# Substitutions in a minibinder against ribosome-binding factor A

The target was ribosome-binding factor A from Bacteroidota, a protein that helps the small ribosomal subunit mature. Its site spanned a set of strands, the neighboring helices and an acidic C-terminal tail.

Target sequence: MSETIVQKKLAKLVQQELSNLISVEHAYTPGALLTIHLVRVTADLSLAKVYITVLPDGKLEAAVQALNDNAWAVRYSLAQRIRNKVRKIPELRFYADDSFIEADRINQLIDGLDIPPPSPEDDDADPV

Starting binder, with 73 residues and three helices: SEMRRLLRIMKRLIRYMRPPNAFKYGHAFIMIYRYLRRLIKEAGTAEAARIGEAKERLAAETIRKFNEAIAQQ

A model of the two together, with the target as the first chain:
Amino acid sequence: MSETIVQKKLAKLVQQELSNLISVEHAYTPGALLTIHLVRVTADLSLAKVYITVLPDGKLEAAVQALNDNAWAVRYSLAQRIRNKVRKIPELRFYADDSFIEADRINQLIDGLDIPPPSPEDDDADPV
Amino acid sequence: SEMRRLLRIMKRLIRYMRPPNAFKYGHAFIMIYRYLRRLIKEAGTAEAARIGEAKERLAAETIRKFNEAIAQQ
């Protein structure tokens, strides 16, 4: 027994809105590429655990710390975006995601991308 | 080679890194970057090192473009 439909829907909403919000409020990770890998919401919907990745890697810990130090402000901004879509705004906690990826998972990630496959022109000098 | 395939995919992802989809393709870019970094270290060849240099150039370009797109919002 795993996450409920309500948990999954809230997690997706939070991920989408936080991604947009953090993008606009660039103060947390200047000069870096920051993305939200996944959000997991507790069963009572009171807490959203937000797993982030950052490039370059050396800025990951600082980004996590900055987001957690400012979690109240981030949650306030999130609330402005979603208060009419949810009954309760979850608290936010940010975690580093520097997880190891195996070949099978990287291929699944690539296959799930919605981009055109490489063409002969893109690959015109396919390395032999 | 697998390393060159991954590098080409990273290059293509840069074309799609703009709002609103920047975070979807940015995540894929970071994951592929990390996996490719591991393959390069394990191979330890001169060719792997050259691929590593290209990888770093793509990463720097992507970070710059991502931050420029955000600043325009």

Every structure and binding outcome here was computed, not measured. Each candidate was made from the best design so far, the incumbent, and its substitutions were carried forward only where stated.

## R4W/L13E/K24M

In binder helix 1, Arg4 lay against target Pro127, and Leu13 against target Leu113 and Ile115. Lys24, in helix 2, grazed target Asp114. With these substitutions, the complex was predicted to form far less readily. No reliable pose emerged. A charge at hydrophobic position 13 was a plausible cause, though it was not tested alone.

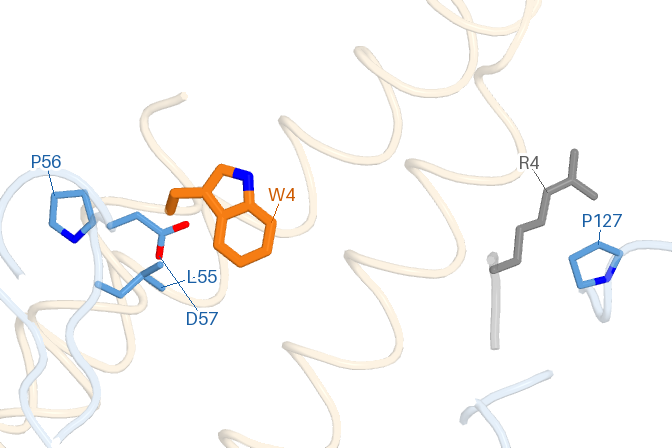
R4W overlaid on the earlier pose near target Leu55, Asp57 and Pro127, with the old side chain gray, the new one orange and target residues blue. These views use one predicted model apiece and draw its polar contacts as dashes; the discussion ignores those that don't recur across predictions.

## R37S

Arg37, in binder helix 2, formed a salt bridge with target Asp57. The variant was predicted to bind about as tightly as the incumbent. Ser37 made no lasting contact, suggesting that the bridge was dispensable.

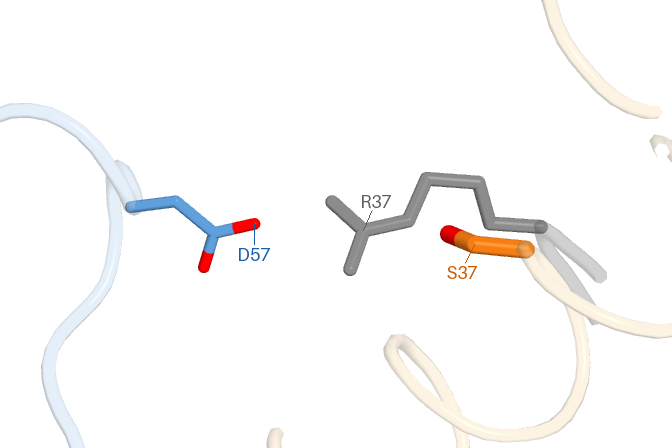
R37S beside target Asp57.

## I32P

Ile32, in binder helix 2, rested on target Ile106 and Ile110. Predicted recognition of the target was far poorer than in the incumbent. The variant could not be placed with confidence, probably because proline, lacking a backbone amide hydrogen, disrupted the helix.

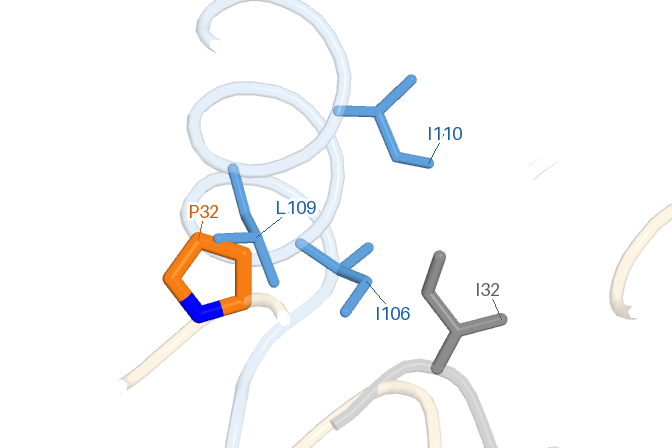
I32P overlaid on the earlier pose, with target Ile106, Leu109 and Ile110.

## F66D

Phe66, in binder helix 3, covered target Leu33. With aspartate there, the complex was expected to form far less readily. Its geometry was uncertain, but a carboxylate likely made a poor partner for leucine, since burying a charge is costly.

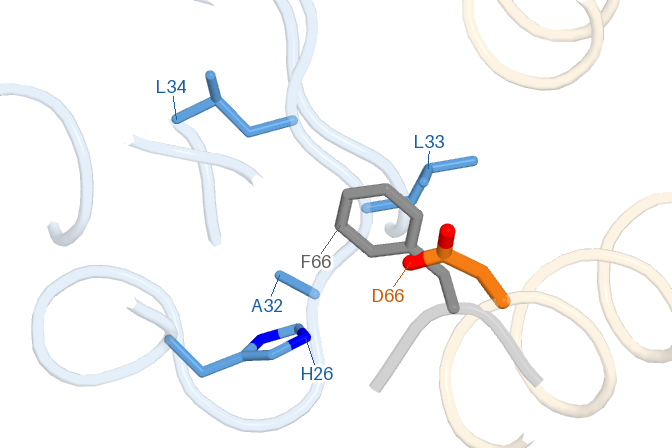
F66D with target His26, Ala32, Leu33 and Leu34.

## A28P

Ala28, in binder helix 2, nestled against target Leu109 and Leu113. The variant was modelled as binding far less tightly than the incumbent. No dependable arrangement was found. Proline may have distorted the helix where it closely approached the target.

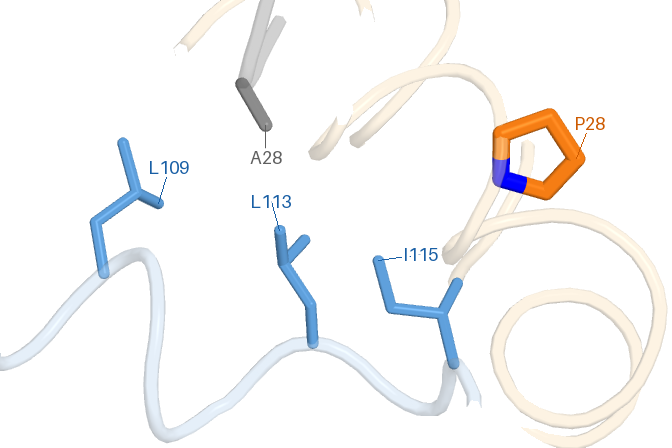
A28P overlaid on the earlier pose, with target Leu109, Leu113 and Ile115.

## R4V/N67S/Q73H

Binder Arg4 touched target Pro127. Asn67, in helix 3, met target Gly31 and hydrogen-bonded to His26 and the Ala32 backbone, while the binder's terminal Gln73 brushed target Ser23 and Val24. Computed recognition was about equal to the incumbent's.

Val4 and Ser67 only skimmed target Pro127 and Gly31, respectively, and His73 had no regular partner. Binder Leu7 now lay against Pro127, perhaps offsetting some of the loss.

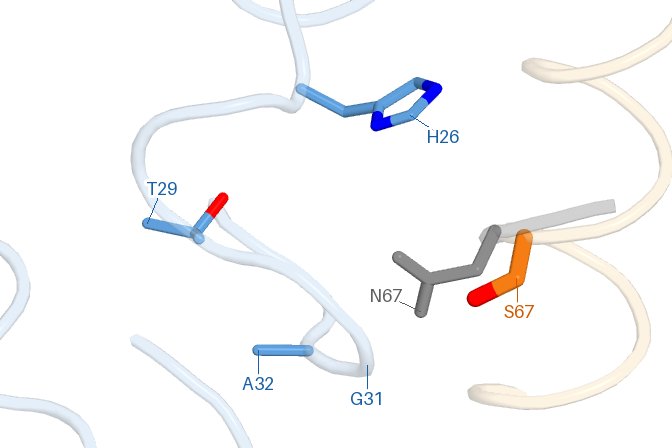
N67S with target His26, Gly31 and Ala32.

## N67H

Binder Asn67, hydrogen-bonded to target His26 and the Ala32 backbone, was next replaced alone. The complex was predicted to form more readily, and this candidate became the incumbent.

His67 kept the backbone bond and leaned on target His26 without hydrogen-bonding to it, while binder Phe66 gained contact with target Ser23. The imidazole ring may have offered a broader packing surface while remaining polar.

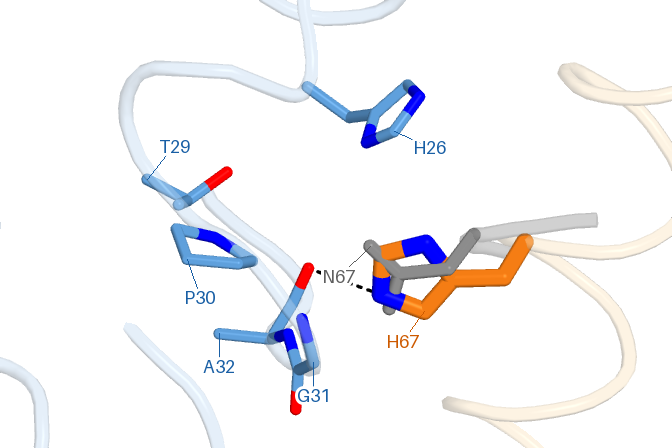
N67H with target His26, Pro30, Gly31 and Ala32.

## F23H/H67N/I70M

Phe23, in binder helix 2, sat against target Ser19 and Ser23. In helix 3, His67 engaged target His26 and Ala32, and Ile70 grazed target Ser23, Val24 and His26. The variant was predicted to bind less tightly than the incumbent.

His23 retained only target Ser19, Asn67 bonded to the target's Gly31 backbone, and Met70 met target His26. Undoing N67H probably contributed to the decline.

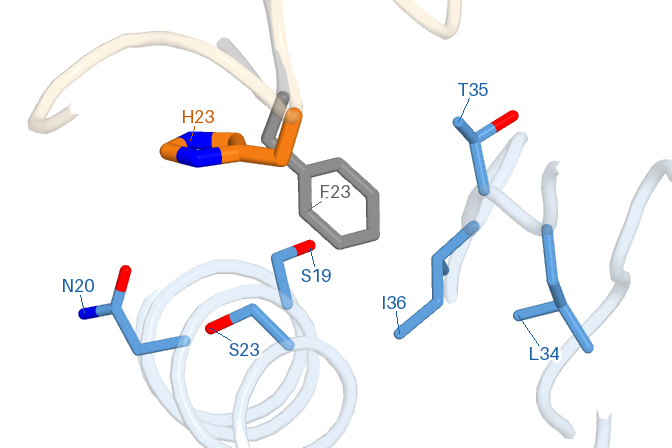
F23H with target Ser19, Asn20, Ser23 and Thr35.

## F23H

This candidate changed only binder Phe23, the ring against target Ser19 and Ser23. Predicted recognition was poorer than in the incumbent. His23 hydrogen-bonded to target Ser19 and touched Thr35, while binder Arg15 lost its salt bridge to target Glu121. The new bond may not have repaid the cost of stripping water from a more polar ring.

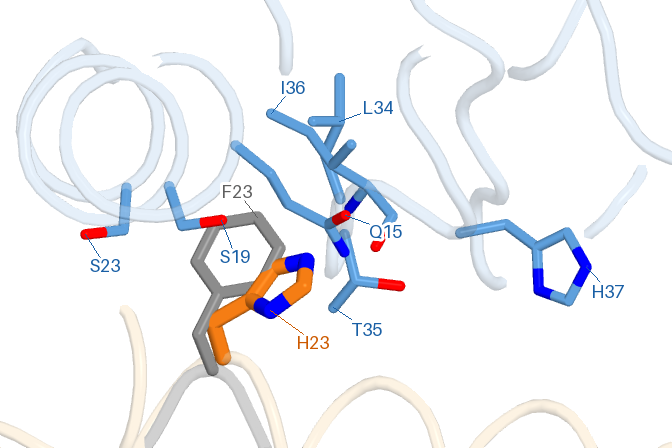
F23H with target Ser19, Ser23, Thr35 and His37.

## K41E

Lys41, in binder helix 2, had no persistent target contact. With its charge reversed, the complex was expected to form less readily. Glu41 also lacked a partner, and binder Arg12 lost packing against target Ile115, Pro118 and Asp122. Local contacts did not explain the result, though longer-range repulsion from the acidic site was possible.

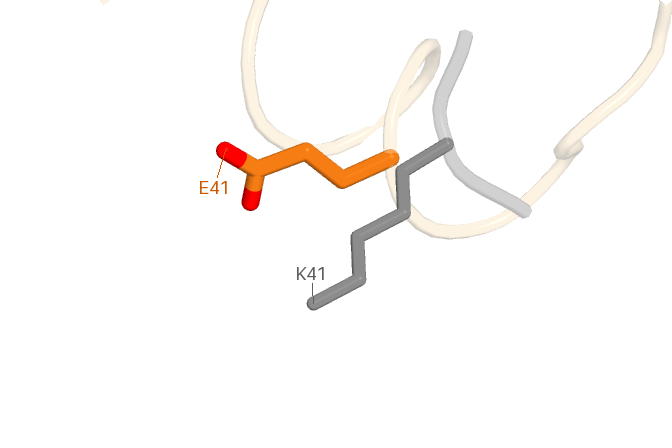
K41E, with no target residue close enough to be drawn.

## R8D/Y25W/R34I

Arg8, in binder helix 1, brushed target Asp123. In helix 2, Tyr25 touched target Leu113 and Ile115 and bonded to the Asp114 backbone, while Arg34 bonded to the backbone of target Asp97, Asp98 and Ser99. The modelled complex was less tightly bound than the incumbent's.

Asp8 had no stable contact, Trp25 lay on target Asp114 and Ile115, and Ile34 met target Thr53 and Ile101. The lost backbone bonds and the added negative charge could each have hurt.

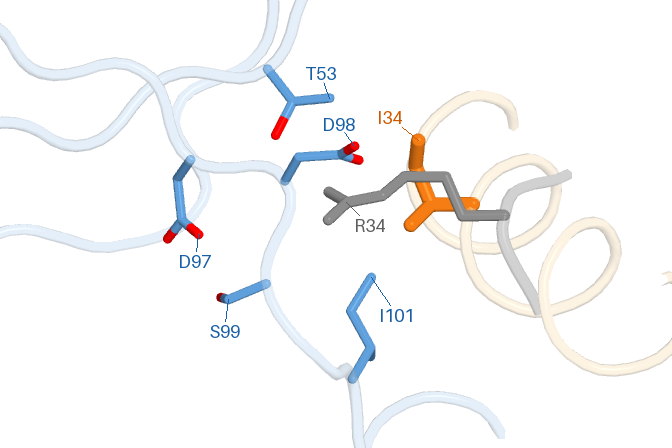
R34I with target Thr53, Asp97, Asp98, Ser99 and Ile101.

## I30H

Ile30, in binder helix 2, lay across the target's strands at Leu33, Thr53, Val54 and Leu55. Predicted recognition roughly matched the incumbent's. His30 gave up Leu33, kept the others and hydrogen-bonded to target Asp57, apparently an even trade.

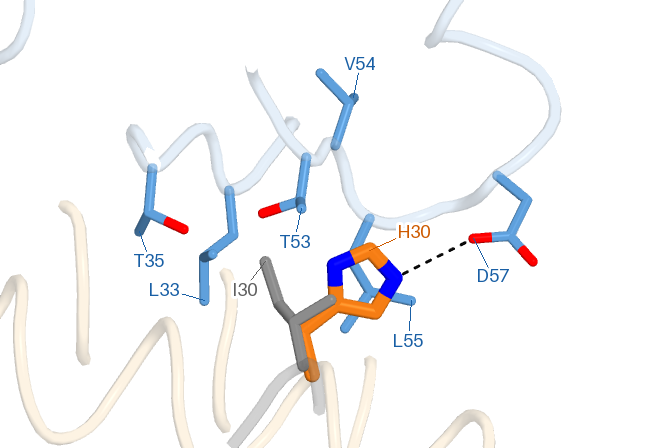
I30H with target Leu33, Thr53, Val54, Leu55 and Asp57.

## Y35F

Tyr35, in binder helix 2, pressed against target Ile101, Ala103 and Ile106. Without its hydroxyl, the complex was predicted to form far less readily. No trustworthy pose remained. The tyrosine had shown no hydrogen bond to the target, so its contacts left this large loss unexplained.

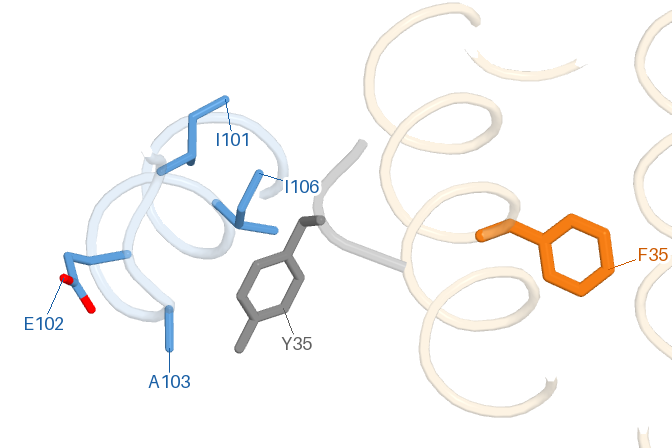
Y35F overlaid on the earlier pose, with target Ile101, Glu102, Ala103 and Ile106.

## A28G

This substitution removed the methyl group of binder Ala28, which touched target Leu109 and Leu113. The variant was computed to bind far less tightly than the incumbent, and its placement was uncertain. Glycine and proline both favor helices less than alanine does, suggesting that this close contact depended on a stable helix.

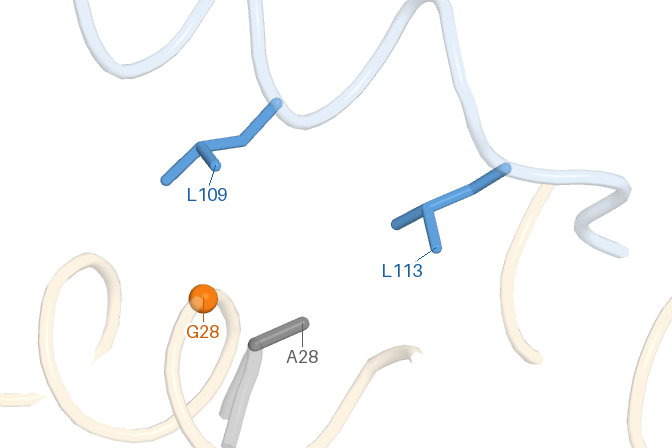
A28G with target Leu109 and Leu113.

## I9V/F23H/K24E

Ile9, in binder helix 1, touched target Ile110. In helix 2, Phe23 met target Ser19 and Ser23, and Lys24 lay on target Leu113. Predicted recognition improved, making this candidate the incumbent.

Val9 still reached target Ile110, and Glu24 only skimmed target Gly112, Leu113 and Asp114. His23 rested on target Ser19 and hydrogen-bonded to Asn20 and Ser23. Because F23H alone had been unfavorable, its companions presumably either outweighed it or helped it settle differently. No single substitution could be credited.

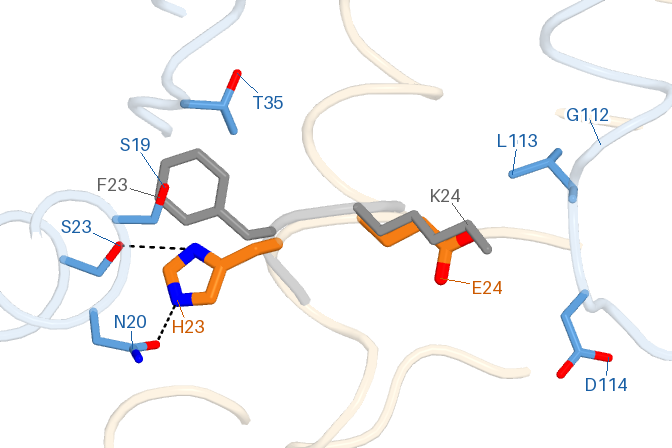
F23H and K24E with target Ser19, Asn20, Ser23, Gly112, Leu113 and Asp114.

## R15Y/I32L/R57V

Arg15, in binder helix 1, hydrogen-bonded to target Ser119 and formed salt bridges with Glu121 and Asp122. Binder Ile32 touched target Ile110, and Arg57, in helix 3, grazed target Val128. With these substitutions, the complex was expected to form less readily.

Leu32 reached target Ile106 and Ile110, but Tyr15 and Val57 held no lasting contacts. Losing positive charge beside the acidic tail was a likely, though unisolated, cause.

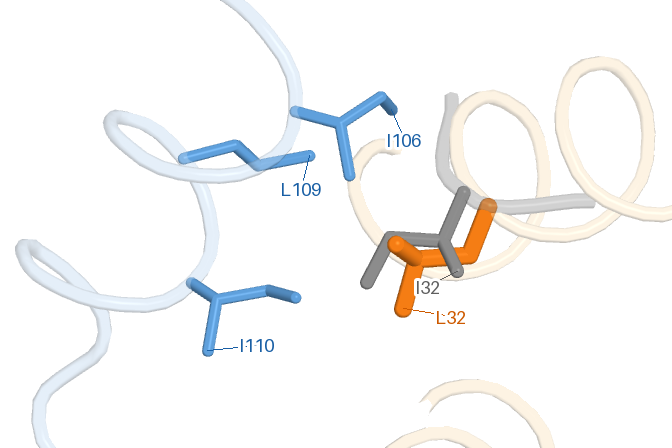
I32L with target Ile106, Leu109 and Ile110.

## The final design and what the target favored

The best design carried I9V/F23H/K24E/N67H. It was predicted to bind far better than the starting design, through a confidently modelled interface.

Final sequence: SEMRRLLRVMKRLIRYMRPPNAHEYGHAFIMIYRYLRRLIKEAGTAEAARIGEAKERLAAETIRKFHEAIAQQ

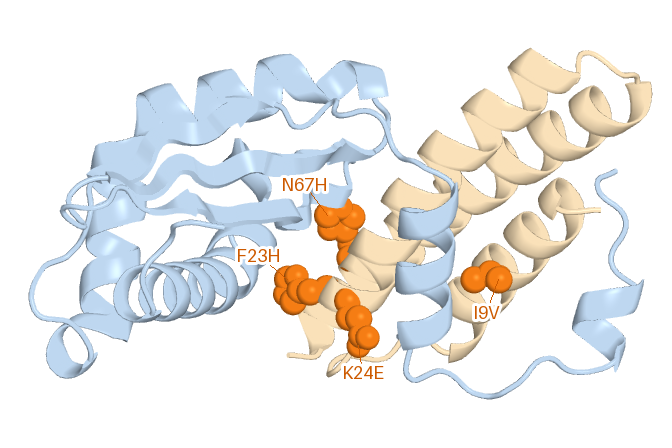
The whole final complex, with the target pale blue, the binder pale orange and side chains that differ from the start as orange spheres.

The predictions favored an intact binder helix 2, with alanine at 28, an aliphatic residue at 32 and tyrosine at 35 facing the target's hydrophobic stretch from Ile101 to Leu113. In helix 3, they favored phenylalanine at 66 over target Leu33 and histidine at 67 beside target His26. Histidine at binder position 23 appeared in an improved design only alongside Val9 and Glu24.

Combined substitutions gave weaker support for keeping binder Leu13, the backbone-bonding Tyr25 and Arg34, and the helix 1 arginines along the acidic tail. Binder positions 30 and 37 tolerated histidine and serine, respectively. The changes to avoid, by these predictions, were proline at 28 or 32, glycine at 28, phenylalanine at 35, and acidic residues at 41, 66 and probably 13.